Target, an MmcQ/YjbR family DNA-binding protein from Actinomycetes (possibly one domain of a longer chain): MATTEDIRRWAMALPEVGETSHFRFHVPVFQVRGRTFLGMGRDETTAVFCIDEQEANDAAAEDPAVFEAVRRPDARRSFLGLQVRLADVDDERVRELVERAWRQQAPKRLTR
Binder, the 76-residue starting design: MKFKSEKEVAVYIYEQFDKVHEGESAEEALAGIKPFLSKEDFEELVEVAKMDPFYSYLLLYFNEDLVEEIFKAANQ

In silico complex, binder last:
């Protein structure tokens, strides 16, 4: 099971990453150049990753017990991110998601 | 202002975040719910609204307690 410390280590190894915390529950949120690419859930057993919507839909279809494509209510283009239940997924997959989310939000010059 | 449900509160706040991300003042966009929050919570929500869209939306997603508190306060 990937822990918050594992995720922090993987995220902070990427270029230009900073950490801040959420209002009210003070769990880590990771940003690249001020753009958020992942955040921990309140009890740190889940995390939400800013990845491509089609990739999130594919993951949720593959394993809906582990992956959820999170959406805001009553919006047609509502996609927020991919929520992952960390206990039920290999650490390697979580590390891949950290990097994919970073690539999604990073300035293009960092991803070349 | 009045809300029919907790969902309607959440929808309202997401819509105000959209306005802020399009350039409106966070204080002005959120003024309608200021009476239903402590000074501290309102000030923090204003700072949340100023962050990038993914941060703002994610924070609201994880804070259903806030939505419930606003709904209850608005219907007192």
């Amino acid at each position: 099971m990937a822990t918050t410390e594992d995720i922090r280590r993987w995220a902070m190894a990427l270029p230009e990453v900073g950490e801040t915390s959420h209002f009210r529950f003070h769990v880590p949120v990771f940003q690249v150049r001020g753009r958020t690419f992942l955040g921990m859930g309140r009890d740190e057993t889940t995390a939400v990753f800013c990845i491509d919507e089609q990739e999130a839909n594919d993951a949720a279809a593959e394993d809906p017990a582990v992956f959820e494509a999170v959406r805001r209510p009553d919006a047609r283009r509502s996609f927020l991110g991919l929520q992952v239940r960390l206990a039920d997924v290999d650490d390697e997959r979580v590390r891949e998601l950290v990097e994919r989310a970073w690539r999604q939000q990073a300035p293009k010059r960092l991803t070349r | 202002m009045k809300f029919k449900s907790e969902k309607e509160v959440a929808v309202y706040i997401y819509e105000q975040f959209d306005k802020v991300h399009e350039g409106e003042s966070a204080e002005e966009a959120l003024a309608g719910i200021k009476p239903f929050l402590s000074k501290e919570d309102f000030e923090e929500l204003v700072e949340v609204a100023k962050m990038d869209p993914f941060y703002s939306y994610l924070l609201l997603y994880f804070n259903e307690d806030l939505v419930e508190e606003i709904f209850k306060a608005a219907n007192q």

The site on the target was mixed in character. Nonpolar side chains, among them Phe23, Phe37, Val48, Val70 and Leu80, lay alongside polar Thr36 and Gln83, with arginines at 24, 35, 42, 72 and 77 supplying positive charge. The starting binder met Pro73 and Arg72 with its first helix, Phe23 and Arg24 with its third, and the nonpolar residues largely with its fourth and the loop after it. All structures here are models, and every statement about binding is a prediction drawn from them, not a measurement.

The first design carried two substitutions, Asp41Leu in helix 3 and Tyr55Glu in helix 4. Asp41 had formed a salt bridge with the target's Arg24; Tyr55 had packed on the target's Val29 and hydrogen-bonded to the backbone of its Ser21. Applied to the starting design, the pair was predicted to disfavor binding. Leu41 packed on the target's Phe23 instead, and Glu55 hydrogen-bonded to its Gln31 and Thr36, while the binder's Asp52 lost its hydrogen bonds to Thr36. Losing the charge pairing with Arg24 probably hurt, though the two changes cannot be separated. The starting design remained the best so far.

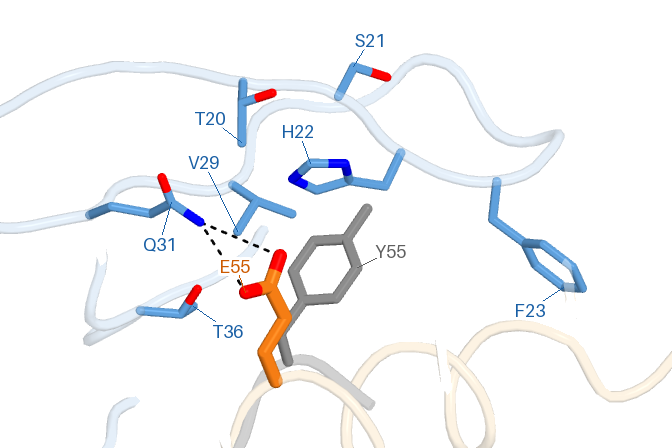
Tyr55Glu beside the target's Ser21, Val29, Gln31 and Thr36, with the old side chain in gray, the new one in orange and the target's residues in blue. In every panel, a dashed line is a polar contact in that particular model; some don't hold up in repeat predictions, and the text doesn't count them.

The next design combined Phe54Tyr and Tyr57Arg, both in helix 4. Phe54 had packed on the target's Thr36, Phe37, Val48, Cys50 and Leu80, and Tyr57 on Leu80. Against the target, this variant was predicted to perform far worse than the best design so far. Tyr54 kept Thr36 and Cys50 and touched Gln105, but lost the other three. Arg57 still packed on Leu80, yet lay close to the target's Arg72, where two positive charges would be expected to repel. Neither substitution was kept.

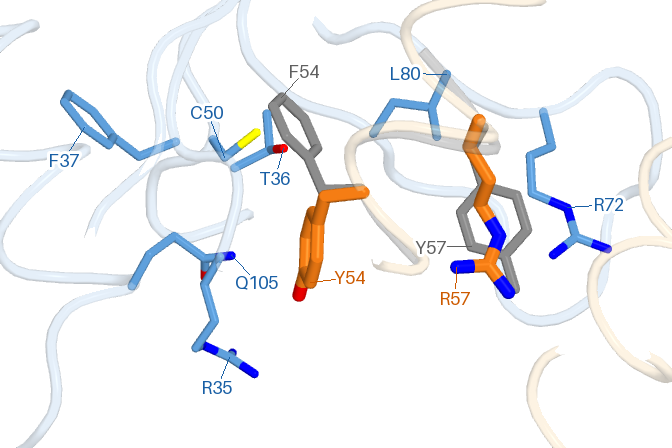
Phe54Tyr and Tyr57Arg near the target's Thr36, Cys50, Arg72, Leu80 and Gln105.

Asp52Arg and Phe62Pro then changed two loop positions. Asp52 had packed on the target's Arg35 and Thr36 and hydrogen-bonded to Thr36, including its backbone; Phe62 had packed on Met40, Gly41 and Val48. The variant's engagement with the target was predicted to fade severely. The model placed neither new side chain reliably, so contacts cannot explain the result. The starting design still stood.

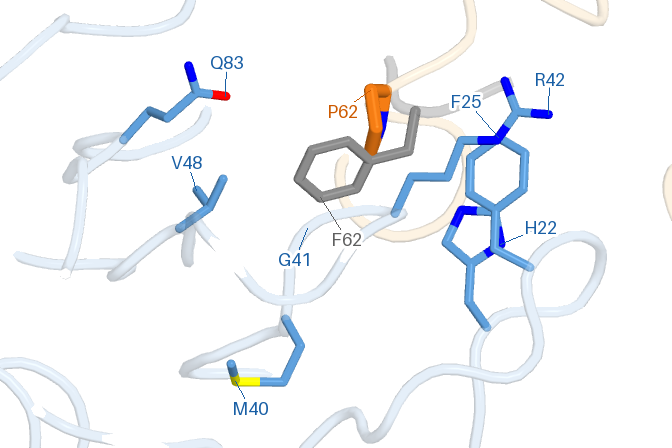
Phe62Pro near the target's Met40, Gly41 and Val48.

Three substitutions came next: Val11Arg in helix 1, Glu44Ile in helix 3 and Leu66Gln in helix 5. Val11 had packed on the target's Pro73 and Asp74, Glu44 on its Phe23, and Leu66 had only grazed Arg24. Versus the best design so far, this one was predicted to bind far worse. Again the modelled placement was too uncertain to say which contacts survived, and the three changes were dropped.

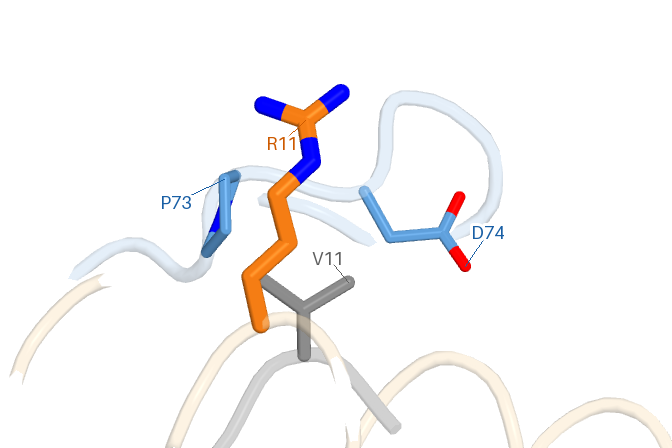
Val11Arg near the target's Pro73 and Asp74.

Phe54His was paired with Phe62Leu. The two phenylalanines had the contacts already described, with Phe54 amid the target's nonpolar residues and Phe62 on Met40, Gly41 and Val48. Together the substitutions were predicted to weaken binding to the target greatly. His54 packed only on Cys50, with a hydrogen bond to the backbone of Leu80, and Leu62 moved to His22 and Gly39. Tyr57 gained packing on Arg72, but Asp52 lost its hydrogen bonds to Thr36. A more polar ring at 54 probably suits these nonpolar neighbors less well. The best design so far was unchanged.

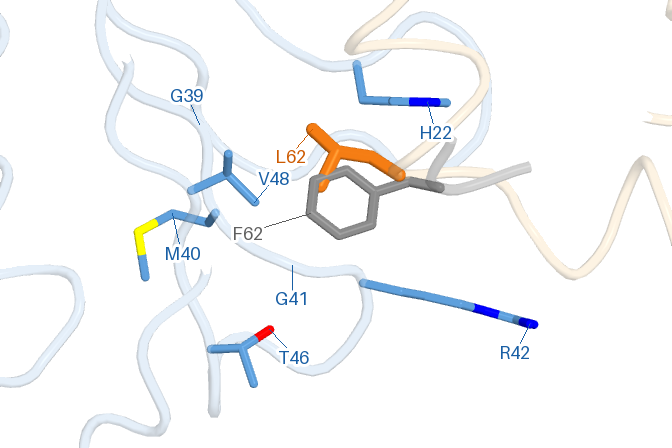
Phe62Leu near the target's His22, Gly39, Met40, Gly41 and Val48.

Leu59Val in helix 4 was joined by Tyr61His in the following loop. Leu59 had packed on the target's His22; Tyr61 had packed on Val70 and Gln83 and hydrogen-bonded to Gln83. Here the pair was predicted to raise binding. Val59 packed on the target's Phe23 rather than His22, and His61 kept its packing on Val70 and its hydrogen bond to Gln83. These contacts do not clearly account for the gain, nor show which change earned it. Both were carried forward in a new best design.

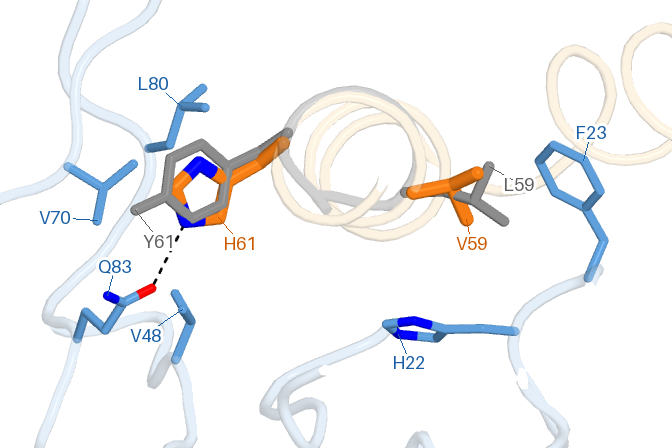
Leu59Val and Tyr61His near the target's His22, Phe23, Val70 and Gln83.

On that background, Lys7Gly and Tyr14Gly in helix 1 were combined with Phe62Leu. Lys7 had packed on the target's Pro73 and paired with Asp74; Tyr14 had packed on Arg72, Pro73 and Leu80; Phe62 now touched His22 as well as Met40, Gly41 and Val48. Applied to the best design so far, the trio was predicted to be neutral for binding. Both glycines lost steady contact, Leu62 packed on Val27 and Gly41, and Asp18 lost its salt bridge with Arg72. New packing by the binder's Ala10 on Pro73, Phe54 on Phe49 and Tyr55 on Thr36 may have compensated. The trio was not adopted.

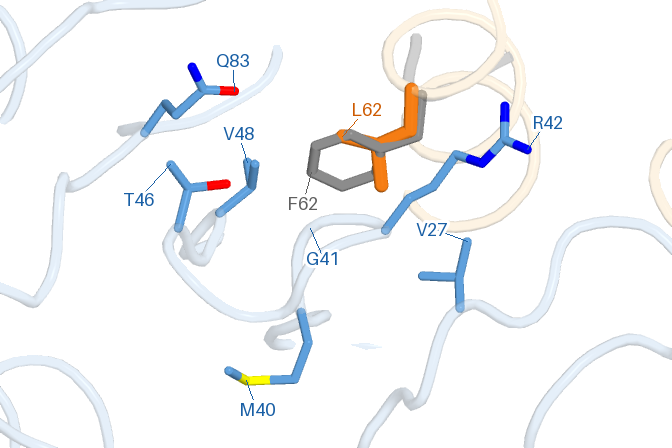
Phe62Leu near the target's Val27, Met40, Gly41 and Val48.

Tyr14Gln and Asp52Ser followed. Tyr14 had packed on the target's Arg72, Pro73 and Leu80; Asp52 had packed on Arg35 and Thr36 and hydrogen-bonded to Gln31 and Thr36, including the latter's backbone. Against the target, the double variant was predicted to perform far worse than the best design so far. Gln14 kept only Arg72, and Ser52 only the hydrogen bond to the Thr36 backbone. Serine, shorter and uncharged, probably could not replace aspartate's contacts, but the loss at 14 may have contributed. Neither change was retained.

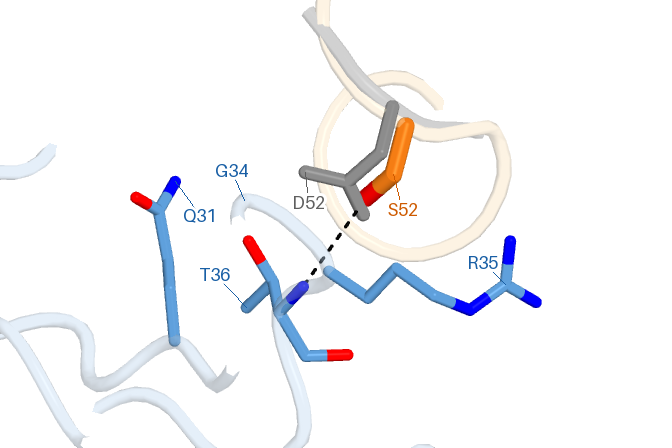
Asp52Ser near the target's Gln31, Arg35 and Thr36.

Another design brought Ala10Glu in helix 1, Tyr57Asp in helix 4 and Phe62Arg in the loop. Ala10 had only brushed the target's Pro73, Tyr57 had packed on Leu80, and Phe62 on His22, Met40, Gly41 and Val48. The variant's engagement with the target was predicted to intensify. Glu10 packed on Pro73, Asp57 formed salt bridges with Arg72 and Arg77 while still touching Leu80, and Arg62 paired with Glu68. Opposite charges newly matched across the interface are the likely reason, though the three shares are unknown. All three joined the best design.

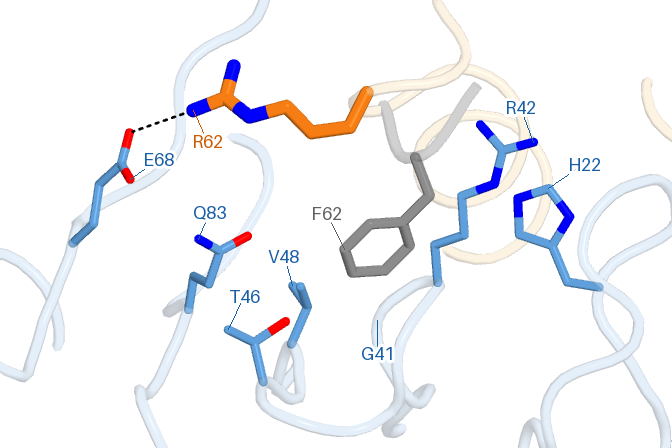
Phe62Arg near the target's His22, Gly41, Val48 and Glu68.

Glu10Ala, Asp57Tyr and His61Tyr each restored a starting residue. Glu10 had packed on the target's Pro73, Asp57 had paired with Arg72 and Arg77, and His61 had packed on Val70 and Leu80 and hydrogen-bonded to Gln83. Versus the best design so far, this one was predicted to bind worse. Ala10 made no steady contact, Tyr57 kept only Leu80, and Tyr61 packed on Val70 and Gln83 and kept its hydrogen bond. The binder's Arg62 also lost its pairing with Glu68. Removing a negative charge near two arginines is a plausible cause, but the group was tested whole. The best design kept Glu10, Asp57 and His61.

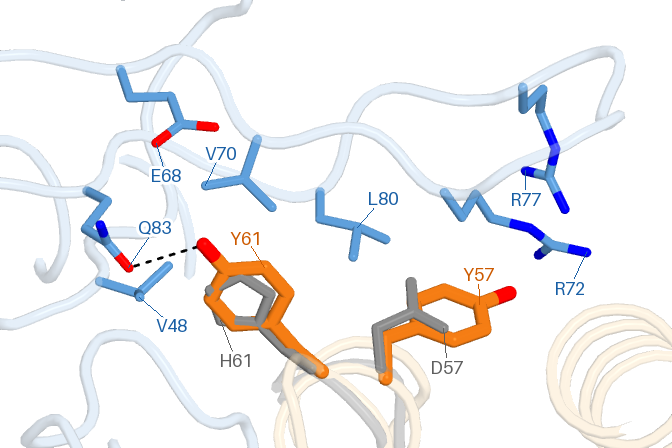
His61Tyr and Asp57Tyr near the target's Val70, Arg72, Arg77, Leu80 and Gln83.

Leu45Glu, Phe54Ile and Tyr55Phe were tried together. Leu45 had barely met the target's Phe23; Phe54 had packed on seven residues, from Thr36 to Leu80; Tyr55 had packed on Val29 and Thr36 and hydrogen-bonded to the Ser21 backbone. The set was predicted to weaken binding to the target greatly. Ile54 retained only Thr36 and added Gln105, while Phe55 packed on Thr20, Phe23 and Val29 without the hydrogen bond. The binder's Glu44 gained a salt bridge with Arg24, evidently not enough to compensate. Isoleucine's smaller, non-aromatic side chain probably filled Phe54's place poorly. The best design was left as it was.

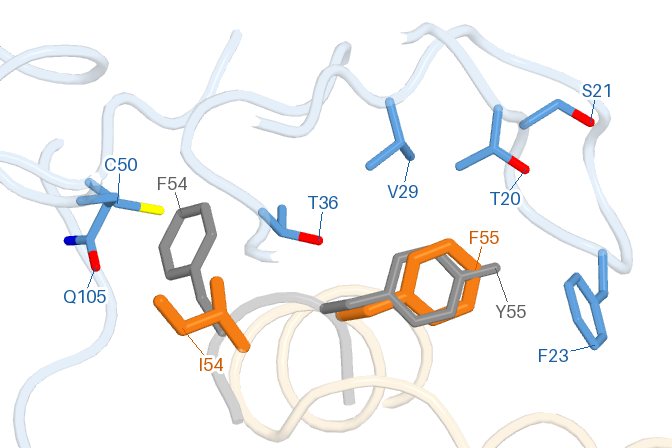
Phe54Ile and Tyr55Phe near the target's Thr20, Phe23, Val29, Thr36 and Gln105.

Tyr14Trp, His61Ser and Asp65Glu touched helix 1, the loop and helix 5. Tyr14 had packed on the target's Arg72 and Pro73, His61 on Val70 and Leu80 with a hydrogen bond to Gln83, and Asp65 had paired with Arg42. Here the three substitutions were predicted to lower binding sharply. Trp14 and Glu65 kept their predecessors' contacts, but Ser61 scarcely reached Val70 and Leu80 and lost the hydrogen bond. Serine's small size may be to blame, although the changes were not separated. None was carried forward.

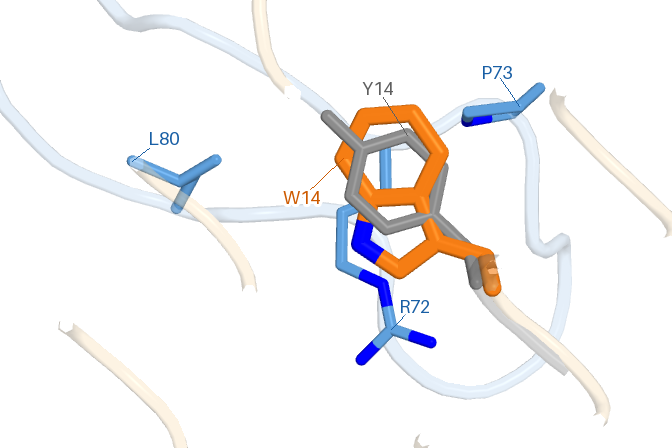
Tyr14Trp near the target's Arg72, Pro73 and Leu80.

Glu47Lys, in helix 3, stood alone. Glu47 had no steady contact with the target. Applied to the best design so far, the substitution was predicted to be neutral for binding. Lys47 made no steady contact either, which fits a position outside the working interface. Glu47 stayed.

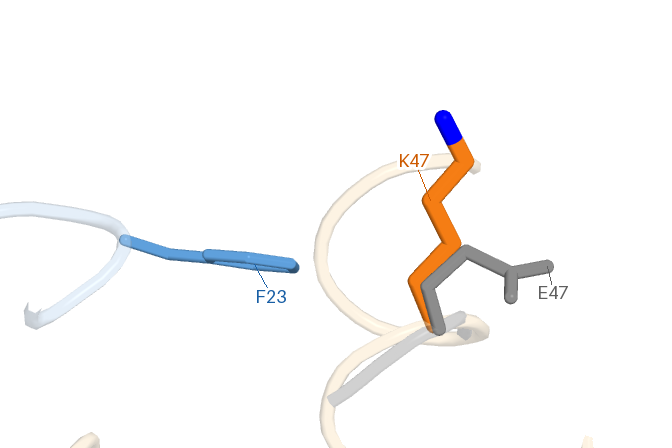
Glu47Lys, with the target's Phe23 nearby.

Asp18Glu, in helix 1, was also a single substitution. Asp18 had formed salt bridges with the target's Arg72 and Arg77. Against the target, the variant was predicted to perform worse than the best design so far. Glu18 only skimmed both arginines, and the binder's Asp57 lost its pairing with Arg77. Since the charge was unchanged, the longer side chain is the likely problem. Asp18 was kept.

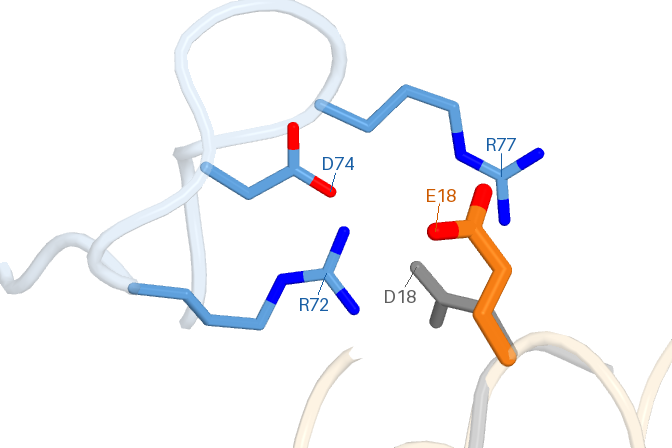
Asp18Glu near the target's Arg72 and Arg77.

Asp18Trp was then combined with Arg62Asn. Asp18 had paired with the target's Arg72 and Arg77, and Arg62 with its Glu68. The variant's engagement with the target was predicted to fade. Trp18 packed on Arg77, and Asn62 packed on and hydrogen-bonded to His22. Glu10 turned to a salt bridge with Arg72, but Glu10, Val11 and Tyr14 all lost their packing on Pro73. The loss of charged partners at both positions probably mattered. The best design so far held.

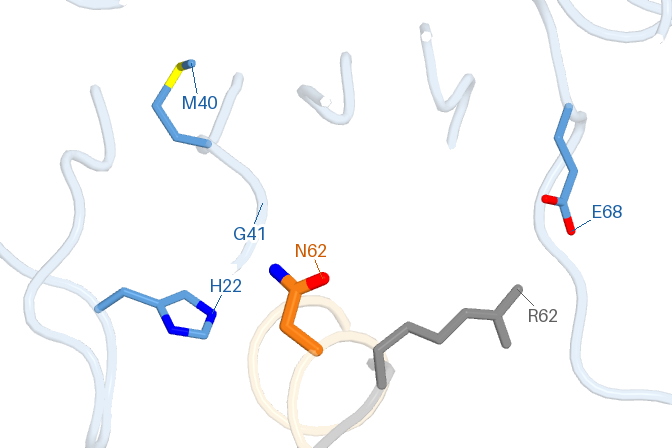
Arg62Asn near the target's His22 and Glu68.

Asp41Tyr in helix 3 accompanied Leu66Ile in helix 5. Asp41 had paired with the target's Arg24, while Leu66 had packed on Phe23 and Arg24. Versus the best design so far, this one was predicted to bind worse. Tyr41 packed on both target residues and hydrogen-bonded to Arg24, but Ile66 made no steady contact. A hydrogen bond may not have matched the lost salt bridge, though Leu66Ile may share the blame. Both substitutions were set aside.

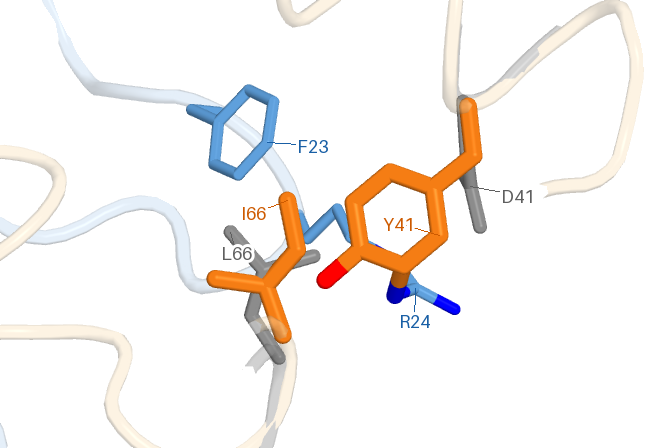
Asp41Tyr and Leu66Ile near the target's Phe23 and Arg24.

Tyr55Asn, Asp57Val and Leu66Val followed. Tyr55 had packed on the target's Val29 and Thr36 and hydrogen-bonded to the Ser21 backbone, Asp57 had paired with Arg72 and Arg77, and Leu66 had packed on Phe23 and Arg24. The trio was predicted to weaken binding to the target severely. The model settled on no dependable arrangement, so the new contacts are unknown. The best design did not change.

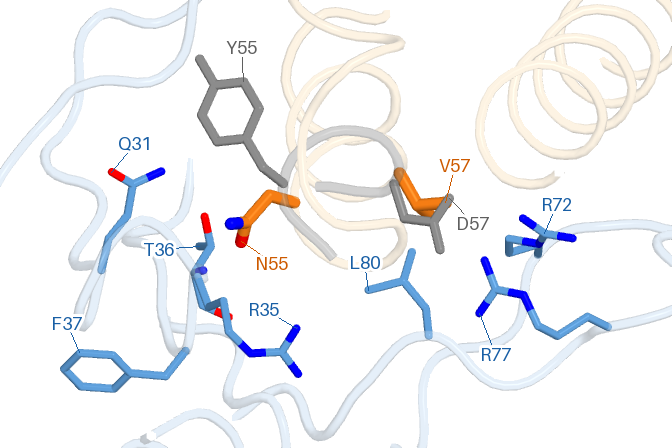
Tyr55Asn and Asp57Val, laid onto the earlier design's pose, near the target's Gln31, Thr36, Arg72, Arg77 and Leu80.

Val11Lys, Tyr14Gln and Asp52Glu were introduced together. Val11 had packed on the target's Pro73 and Asp74, Tyr14 on Arg72 and Pro73, and Asp52 had held Arg35 and Thr36. Here the combination was predicted to lower binding sharply. Glu52 kept all of Asp52's contacts, but Lys11 held only Asp74 and Gln14 only Arg72, and Glu10 also left Pro73. Weaker nonpolar packing around that proline is a reasonable explanation. None of the three was adopted.

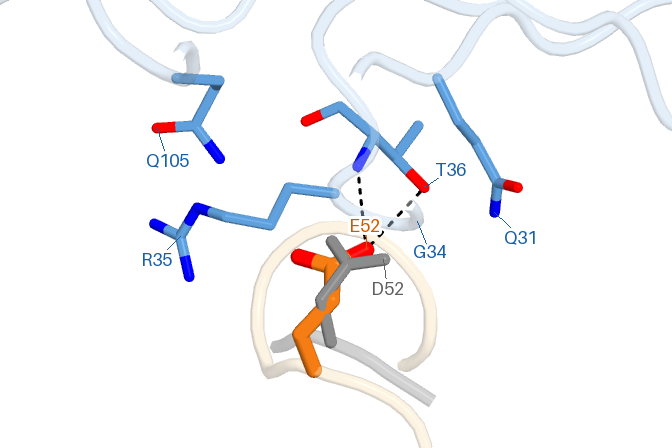
Asp52Glu near the target's Gln31, Arg35 and Thr36.

Val59Ala, in helix 4, was made on its own. Val59 had packed on the target's His22 and Phe23, and its backbone had hydrogen-bonded to His22. Applied to the best design so far, the substitution was predicted to favor binding. Ala59 kept the backbone hydrogen bond and the packing on Phe23, and the backbone of the binder's Leu58 gained a hydrogen bond to His22. Packing by Tyr55 on Thr36 and by Leu66 on Arg24 was lost. A smaller side chain may simply fit better here. Ala59 entered the best design.

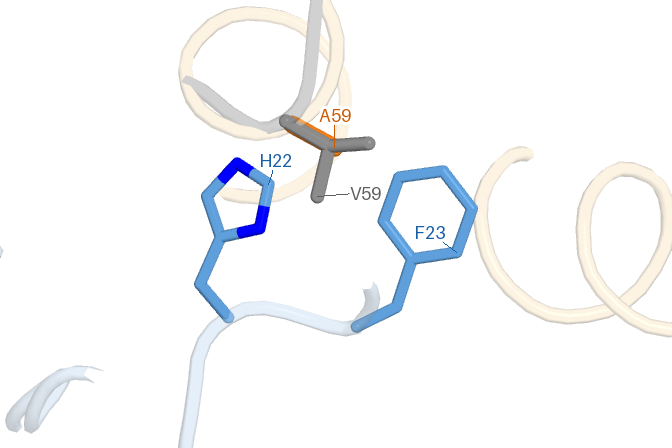
Val59Ala near the target's His22 and Phe23.

That design was the best overall, and was predicted to bind far better than the starting one. It differed by Ala10Glu, Tyr57Asp, Leu59Ala, Tyr61His and Phe62Arg.

Final design: MKFKSEKEVEVYIYEQFDKVHEGESAEEALAGIKPFLSKEDFEELVEVAKMDPFYSDLALHRNEDLVEEIFKAANQ

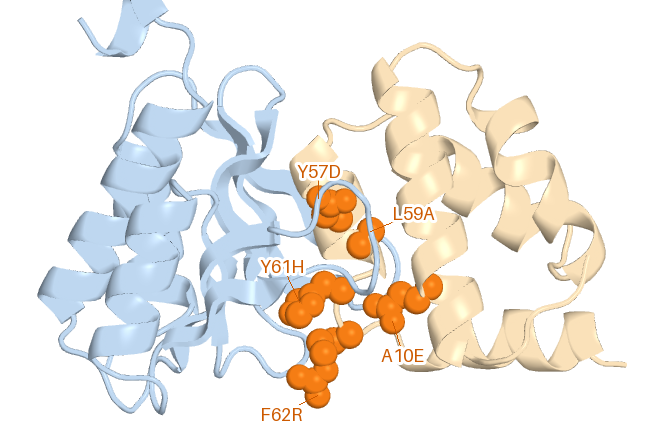
The whole final complex, with the target in pale blue, the binder in pale orange and the side chains that differ from the starting design as orange spheres.

What does this target want from a binder? The predictions favor a large aromatic side chain, phenylalanine, at binder position 54, amid the target's Thr36, Phe37, Val48, Phe49, Cys50 and Leu80. Tyrosine, histidine and isoleucine there all accompanied large predicted losses, though never alone. They also favor short acidic side chains facing the target's arginines. The clearest case is Asp18, where glutamate alone was predicted to do worse; Asp57 opposite Arg72 and Arg77, and Asp41 opposite Arg24, point the same way with less certainty. Asp52 is best left in place beside Arg35 and Thr36, although even glutamate's failure there came in company.

Tyr55 seems worth keeping for its packing on Val29 and its hydrogen bond to the Ser21 backbone. A small residue is favored at 59, against His22 and Phe23, and histidine at 61 can serve Val70, Leu80 and Gln83. Val11 and Tyr14 supply packing near Pro73, but the evidence at 14 is mixed, since glycine was tolerated in one combination. Position 62 accepted leucine in one combination and arginine in another, and position 47 appears free to vary. The predictions advise against placing positive charge beside Arg72, polar or undersized side chains at 54, and anything that strips acidic partners from the target's arginines.